Q: The target is the bacterial twitching motility protein PilT: MFVKAIVGRKGSGKTPIMLDQVESLANDKDSNIVFIEYGKTVDRILPHSVRLIDITEYPVRGYGQLIAFLAGMNAKDYDISHIFIDSLLKIADDYDRDHLDEFLLSLEKFAQRADVEITISISADRQDMTEESLRFLER

The starting nanobody, numbered sequentially along its chain, is: QLQLVESGGGLVQAGGSMRLSCAASGFIEYAEMGWHRQAPGKQRELVAKILLGFINYDDSVKGRFTISRDNTKNTVYLQMNSLKVEDTAVYYCAAFEAIGLKFEYYWGQGTQVTVSS

Predicted complex (target, then binder):
Amino acid sequence: MFVKAIVGRKGSGKTPIMLDQVESLANDKDSNIVFIEYGKTVDRILPHSVRLIDITEYPVRGYGQLIAFLAGMNAKDYDISHIFIDSLLKIADDYDRDHLDEFLLSLEKFAQRADVEITISISADRQDMTEESLRFLER
Amino acid sequence: QLQLVESGGGLVQAGGSMRLSCAASGFIEYAEMGWHRQAPGKQRELVAKILLGFINYDDSVKGRFTISRDNTKNTVYLQMNSLKVEDTAVYYCAAFEAIGLKFEYYWGQGTQVTVSS
Repeated sequence: MFVKAIVGRKGSGKTPIMLDQVESLANDKDSNIVFIEYGKTVDRILPHSVRLIDITEYPVRGYGQLIAFLAGMNAKDYDISHIFIDSLLKIADDYDRDHLDEFLLSLEKFAQRADVEITISISADRQDMTEESLRFLER
Repeated sequence: QLQLVESGGGLVQAGGSMRLSCAASGFIEYAEMGWHRQAPGKQRELVAKILLGFINYDDSVKGRFTISRDNTKNTVYLQMNSLKVEDTAVYYCAAFEAIGLKFEYYWGQGTQVTVSS
């Protein structure tokens, strides 16, 4: 799978885990990494190869427009190898579980076609997720 | 620049059906495509939107209207069933597309739909 999800309650350490993965990837080779945040929440210095994007600076609302945003970046920068998306549910402003399932399936299709690995964070209890969404969990 | 051309509008009796088409001048697979309408004296409002398999409808048309698309023809459709006089409006095709970090909004010229009682 090209899409992986980190799931946990608010404050469970999802962002630090994602940032540790970003730093490891940047150290191993000259990767082209995009990290998408909701607001200016990153408080550490990242490697210069990492592009940090605050999605709140753009008119992106909901799952559909988020995918359109990713497709636009990929069309102009085909060298992007990894995308990290923090706070997915805040970006989407949509807490419907079936909408999340459809988004994850659509995102996986996009990621495979673009040859981009995508890691997302989801503030949720695992018990509240569908079986389809749980297939995307990072172990 | 993406150009959008609507067709399929016209006069229909209440309870009837009509299918609108929107032909795009370019690739639409990752564009958020939608239909909006504007009734006389009212503001333009969203009717339906689609990106990949992700679809949203306005509550006033749920169960009556269906949005779909054919990426090989760069065309978006709006199937309208059980039409009401209140559906009378100019229907506009719209596209939201991002290229790099630039956002582009494209609108068609509109097609009139008139529902008679």

A: Every structure and effect here comes from comparing computed predictions, not from measurement.

Q: What's the binding verdict on proline in place of the binder's Phe96?

A: Unfavorable: much weaker predicted binding. In the parent sequence, meaning the best design so far, this CDR3 residue rests against target Gln65 and Ala68. With proline, the binder has no reliable placement. Proline removes the ring and also restricts the backbone, so it may distort the base of the loop.

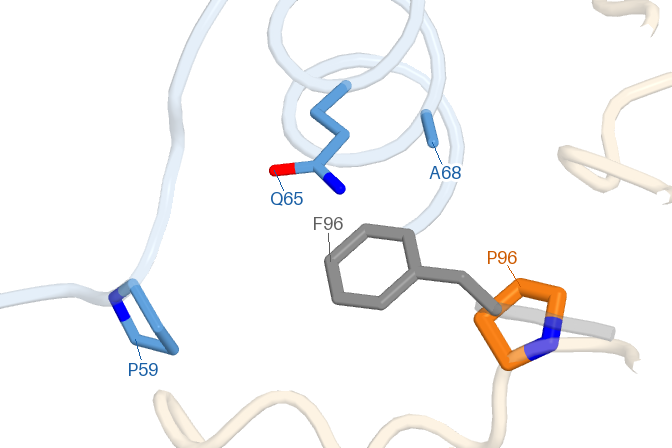
Proline (orange) in place of Phe96 (gray), laid onto the parent's pose, with target Pro59, Gln65 and Ala68 in blue. Here and below, any dashes link polar atoms that lie close in one sampled model; some don't hold up in repeat predictions, and the text doesn't count them.

Q: Does the variant with tryptophan in place of Glu29 bind more tightly than the parent sequence?

A: No, it is predicted to bind far less tightly. Glu29, in CDR1, forms a salt bridge with target Arg113. Tryptophan is bulky and neutral, and losing that charge pairing is a plausible reason why no convincing complex emerges.

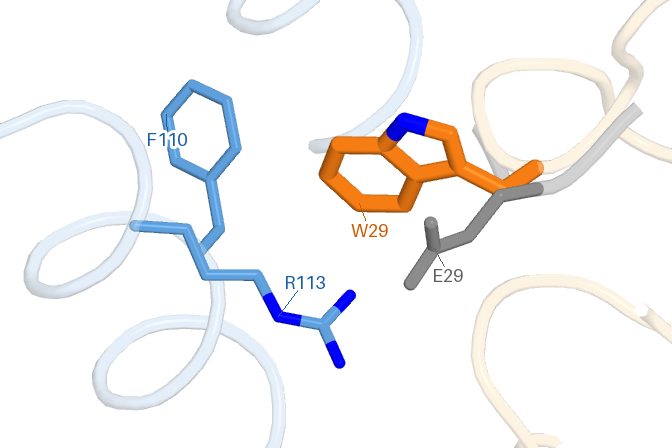
Tryptophan in place of Glu29, overlaid on the parent's pose beside target Phe110 and Arg113.

Q: Would glutamine in place of Leu52 make binding weaker or stronger?

A: Much weaker, the prediction suggests. Leu52, in CDR2, makes a hydrophobic contact with target Ile67. The variant's position on the target is uncertain, perhaps because a polar amide gives up favorable contact with water and gains no hydrogen bond from an isoleucine side chain.

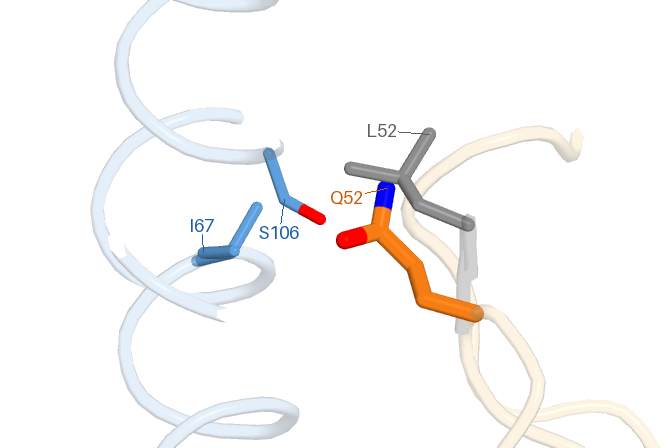
Glutamine in place of Leu52, with target Ile67 and Ser106.

Q: Is a variant with threonine in place of Leu52, isoleucine in place of Leu101 and methionine in place of Tyr105 an improvement?

A: No, it's a large step backward in predicted binding. In the parent sequence, Leu52 meets target Ile67, while in CDR3 Leu101 nestles among target Tyr58, Phe69 and Met73, and Tyr105 grazes target Pro59. The variant cannot be placed with confidence. Threonine and isoleucine branch closer to the backbone than leucine and may fit poorly, but no single replacement can be blamed.

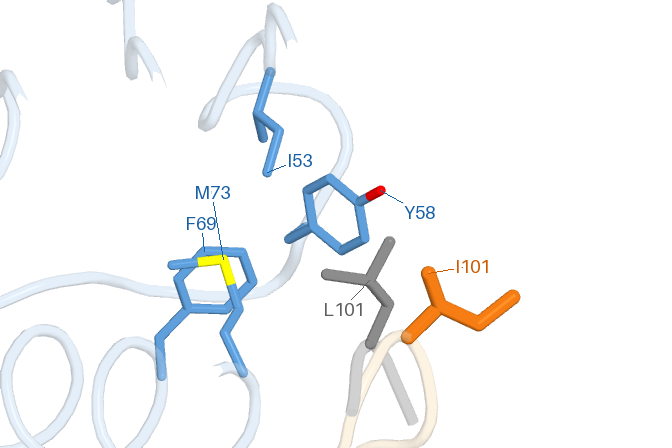
Isoleucine in place of Leu101, with target Tyr58, Phe69 and Met73.

Q: Is the binder improved by tryptophan in place of Leu51, asparagine in place of Phe96 and glutamate in place of Ile99?

A: It appears not; modelled binding worsens sharply. Leu51, in CDR2, lies against target Gly64, Ile67 and Ala68. Phe96 meets target Gln65 and Ala68, and Ile99, in CDR3, leans on target Lys76. Tryptophan might crowd the target helix, and the other replacements remove hydrophobic surface. Glutamate could in principle pair with the lysine, but there is no trustworthy pose to show it, and the effects cannot be separated.

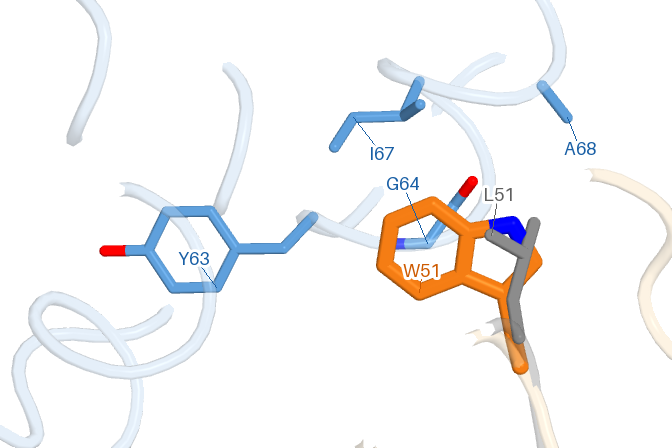
Tryptophan in place of Leu51, with target Gly64, Ile67 and Ala68.

Q: What's the verdict on tyrosine in place of Phe54?

A: Unfavorable: weaker computed binding. This CDR2 ring sits among target Tyr63, His99 and Glu102. Tyrosine adds only a hydroxyl, yet the binding arrangement becomes uncertain. The site may lack room for that group, or a well-placed partner for it.

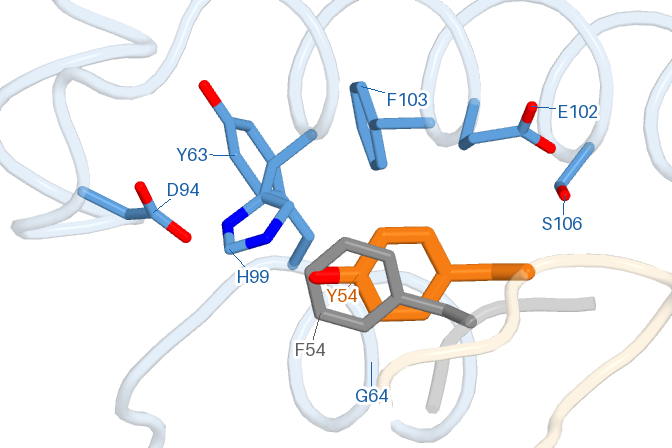
Tyrosine in place of Phe54, with target residues including Tyr63, His99 and Glu102.

Q: With glutamate in place of Tyr105, does the variant bind more tightly than the parent sequence?

A: Yes, far more tightly in the prediction, and this replacement is carried forward. Tyr105 only brushes target Pro59, and glutamate makes no consistent target contact. Elsewhere, binder Leu51 gains contact with target Gln65 while binder Phe96 loses it. These small shifts don't explain so large a gain; an effect on loop shape or overall charge is possible.

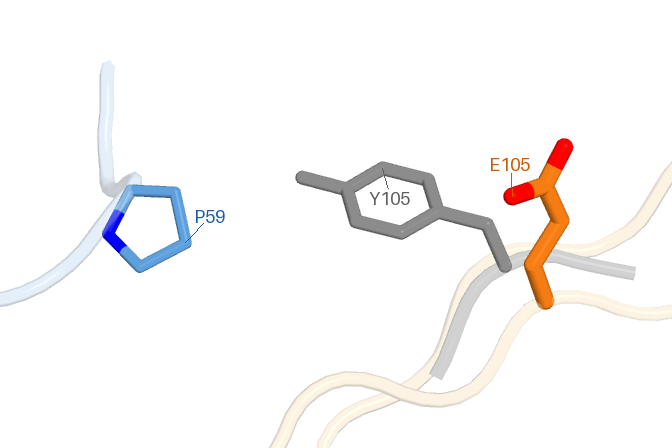
Glutamate in place of Tyr105, with target Pro59.

Q: Would glycine in place of Leu51, valine in place of Gly53 and phenylalanine in place of Leu101 give weaker or stronger binding than the new parent sequence?

A: Far weaker, by prediction, with no dependable pose. Leu51 now lies against target Gly64 and Gln65, and glycine removes that side chain entirely. Gly53, in CDR2, scarcely reaches target Glu102. Phenylalanine may be too large for the space Leu101 fills among target Tyr58, Phe69 and Met73, though this variant doesn't isolate the cause.

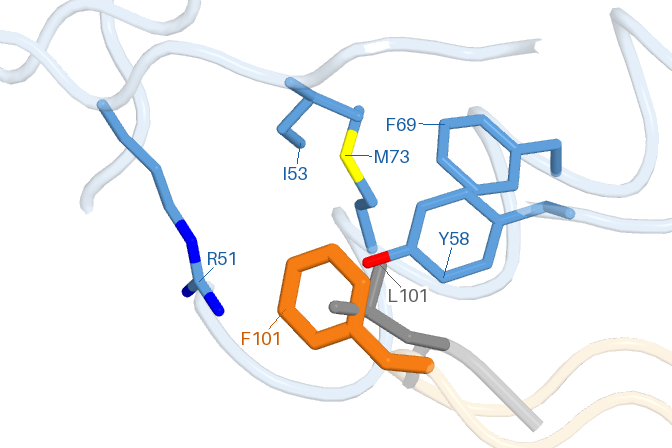
Phenylalanine in place of Leu101, with target Tyr58, Phe69 and Met73.

Q: Is it an improvement to have asparagine in place of Leu51, arginine in place of Gly53 and phenylalanine in place of Gly100?

A: No, it's predicted to be a big step backward, and the complex is left unresolved. Gly100, in CDR3, forms a backbone-to-backbone hydrogen bond with target Gly72, a close approach that a bulky ring could obstruct. Asparagine also puts a polar group where leucine meets target Gly64 and Gln65, and any attraction between arginine and target Glu102 fails to rescue the combination.

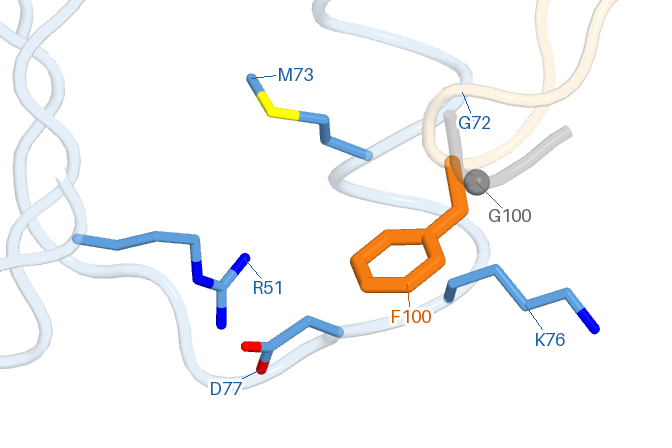
Phenylalanine in place of Gly100, laid onto the parent's pose, with target Gly72, Met73 and Lys76.

Q: Is the binder improved by valine in place of Ile99?

A: It appears not; predicted binding hardly changes, so Ile99 stays. Isoleucine rests on target Lys76, whereas the shorter valine just skims target Gly72. The lysine contact therefore seems to contribute little.

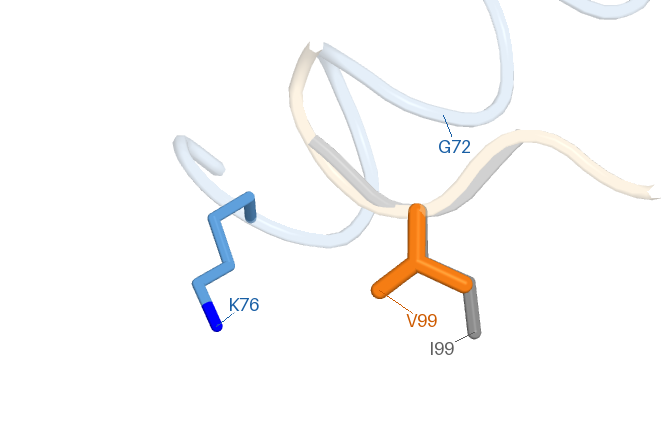
Valine in place of Ile99, with target Gly72 and Lys76.

Q: What's the binding verdict on arginine in place of Phe54?

A: Unfavorable: binding is expected to be much weaker. In the parent sequence, the ring is surrounded by target Tyr63, Gly64, His99, Glu102 and Phe103. Arginine yields no credible pose despite the nearby glutamate. Together with the tyrosine result, this suggests a site that prefers a nonpolar ring.

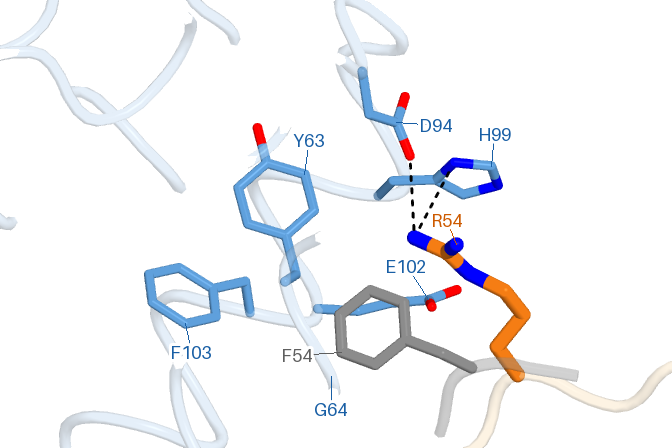
Arginine in place of Phe54, with target Tyr63, His99, Glu102 and Phe103.

Q: Does tryptophan in place of the binder's own Phe103 give tighter binding than the parent sequence?

A: Yes, modelled binding is tighter, and the replacement is kept. This CDR3 phenylalanine contacts target Pro59, Val60 and Phe69. Tryptophan keeps Pro59 and trades the others for target Gln65 and Ala68, while binder Leu51 also picks up Ala68. The larger ring may better span the gap between the target's loop and helix.

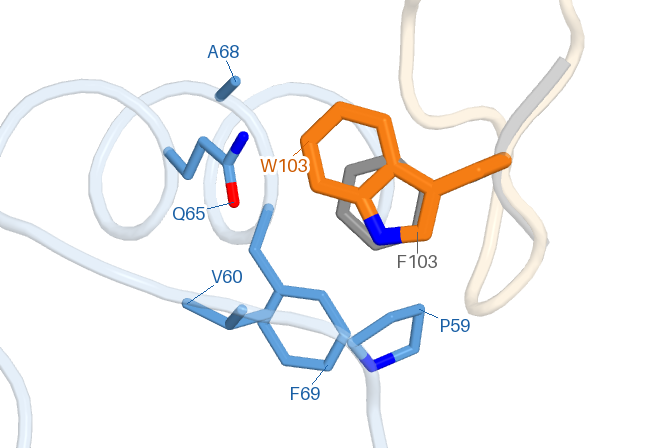
Tryptophan in place of binder Phe103, with target Pro59, Val60, Gln65, Ala68 and Phe69.

Q: Would isoleucine in place of Leu51, valine in place of Gly53 and leucine in place of Phe96 weaken binding or strengthen it?

A: Strengthen it, according to the prediction, so this variant becomes the parent sequence. Leu51 touches target Gly64, Gln65 and Ala68, but isoleucine keeps only Gly64. Val53 settles against target Glu102, which glycine hardly reaches, and Leu96 grazes target Gln65, where phenylalanine by now has no stable contact. Binder Trp103 also gains target Val60 and Phe69, so the replacements may together let it seat better.

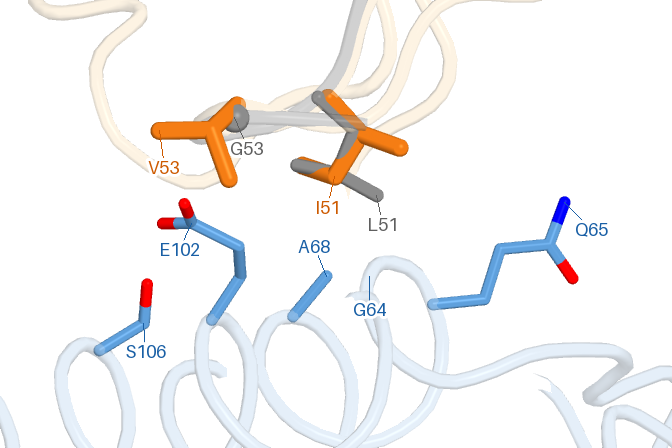
Isoleucine in place of Leu51 and valine in place of Gly53, with target Gly64, Gln65, Ala68 and Glu102.

Q: Is the variant with glycine back in place of Val53 an improvement over that parent sequence?

A: No, it's on par in predicted binding, and Val53 stays. Contact with target Glu102 fades to a light touch at no clear cost. The preceding gain therefore probably comes from Ile51, Leu96 or both.

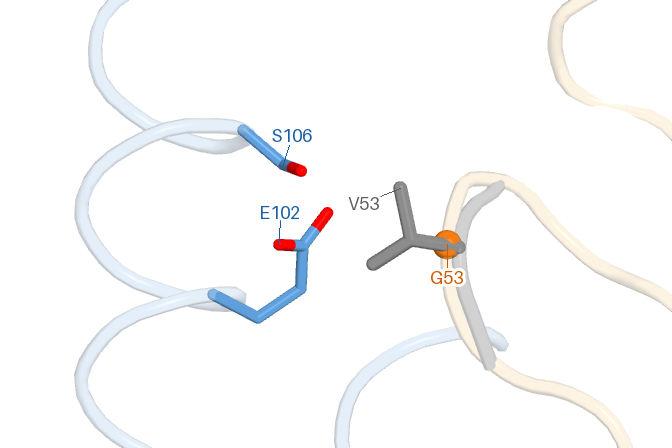
Glycine in place of Val53, with target Glu102 and Ser106.

Q: Is the binder improved by aspartate in place of Leu101?

A: It appears not; computed binding worsens. Leucine contacts target Tyr58, Phe69 and Met73, while aspartate retains only Tyr58, and binder Trp103 loses target Phe69 as well. A short, charged side chain seems poorly suited to this hydrophobic patch.

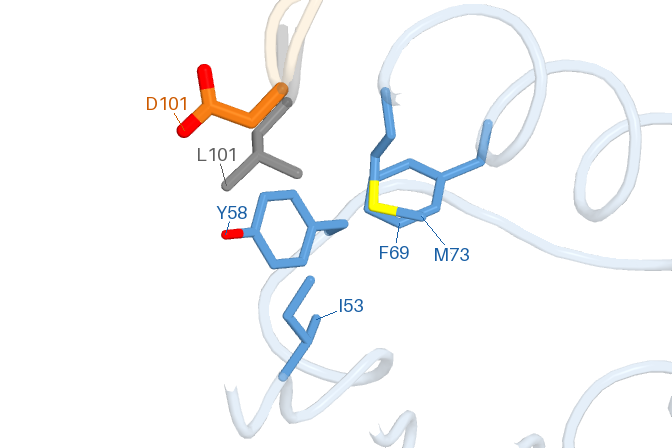
Aspartate in place of Leu101, with target Tyr58, Phe69 and Met73.

Q: Which design comes out best overall?

A: The one carrying Ile51, Val53, Leu96, Trp103 and Glu105. Its interface is confidently modelled, and its predicted binding is far better than the starting design's. Its sequence is: QLQLVESGGGLVQAGGSMRLSCAASGFIEYAEMGWHRQAPGKQRELVAKIILVFINYDDSVKGRFTISRDNTKNTVYLQMNSLKVEDTAVYYCAALEAIGLKWEEYWGQGTQVTVSS

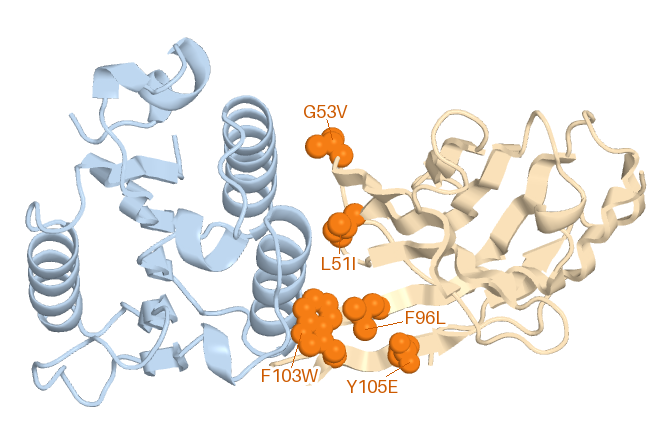
The whole final complex, with the target pale blue, the binder pale orange and the side chains that differ from the start as orange spheres.

Q: What does this target want from a binder?

A: The predictions favor well-fitted hydrophobic side chains along its helices and the adjoining loop. In CDR3, that means leucine at 101 against target Tyr58, Phe69 and Met73, and tryptophan at 103. In the final design, that tryptophan lies against target Pro59, Val60, Gln65, Ala68 and Phe69 and hydrogen-bonds to the Pro59 backbone. In CDR2, they favor phenylalanine at 54, beside target Tyr63 and His99, and leucine at 52, on target Ile67. Binder Tyr30 covers target Ile67, Ala71 and Phe110, though no variant tests it.

Polar contacts complete the modelled interface. Binder Glu29 pairs with target Arg113 and appears worth keeping. Binder Glu32 hydrogen-bonds to target Gln65, and binder Gly100 to target Gly72, although neither is tested alone. Glutamate is favored over tyrosine at binder position 105 even without steady contact, and Ile51 and Leu96 are favored in combination. Position 53 accepts glycine or valine, and 99 accepts isoleucine or valine.

The predictions argue against proline at binder position 96, tryptophan at 29, and polar or charged side chains at 52, 54 and 101, even where an opposite charge lies nearby on the target.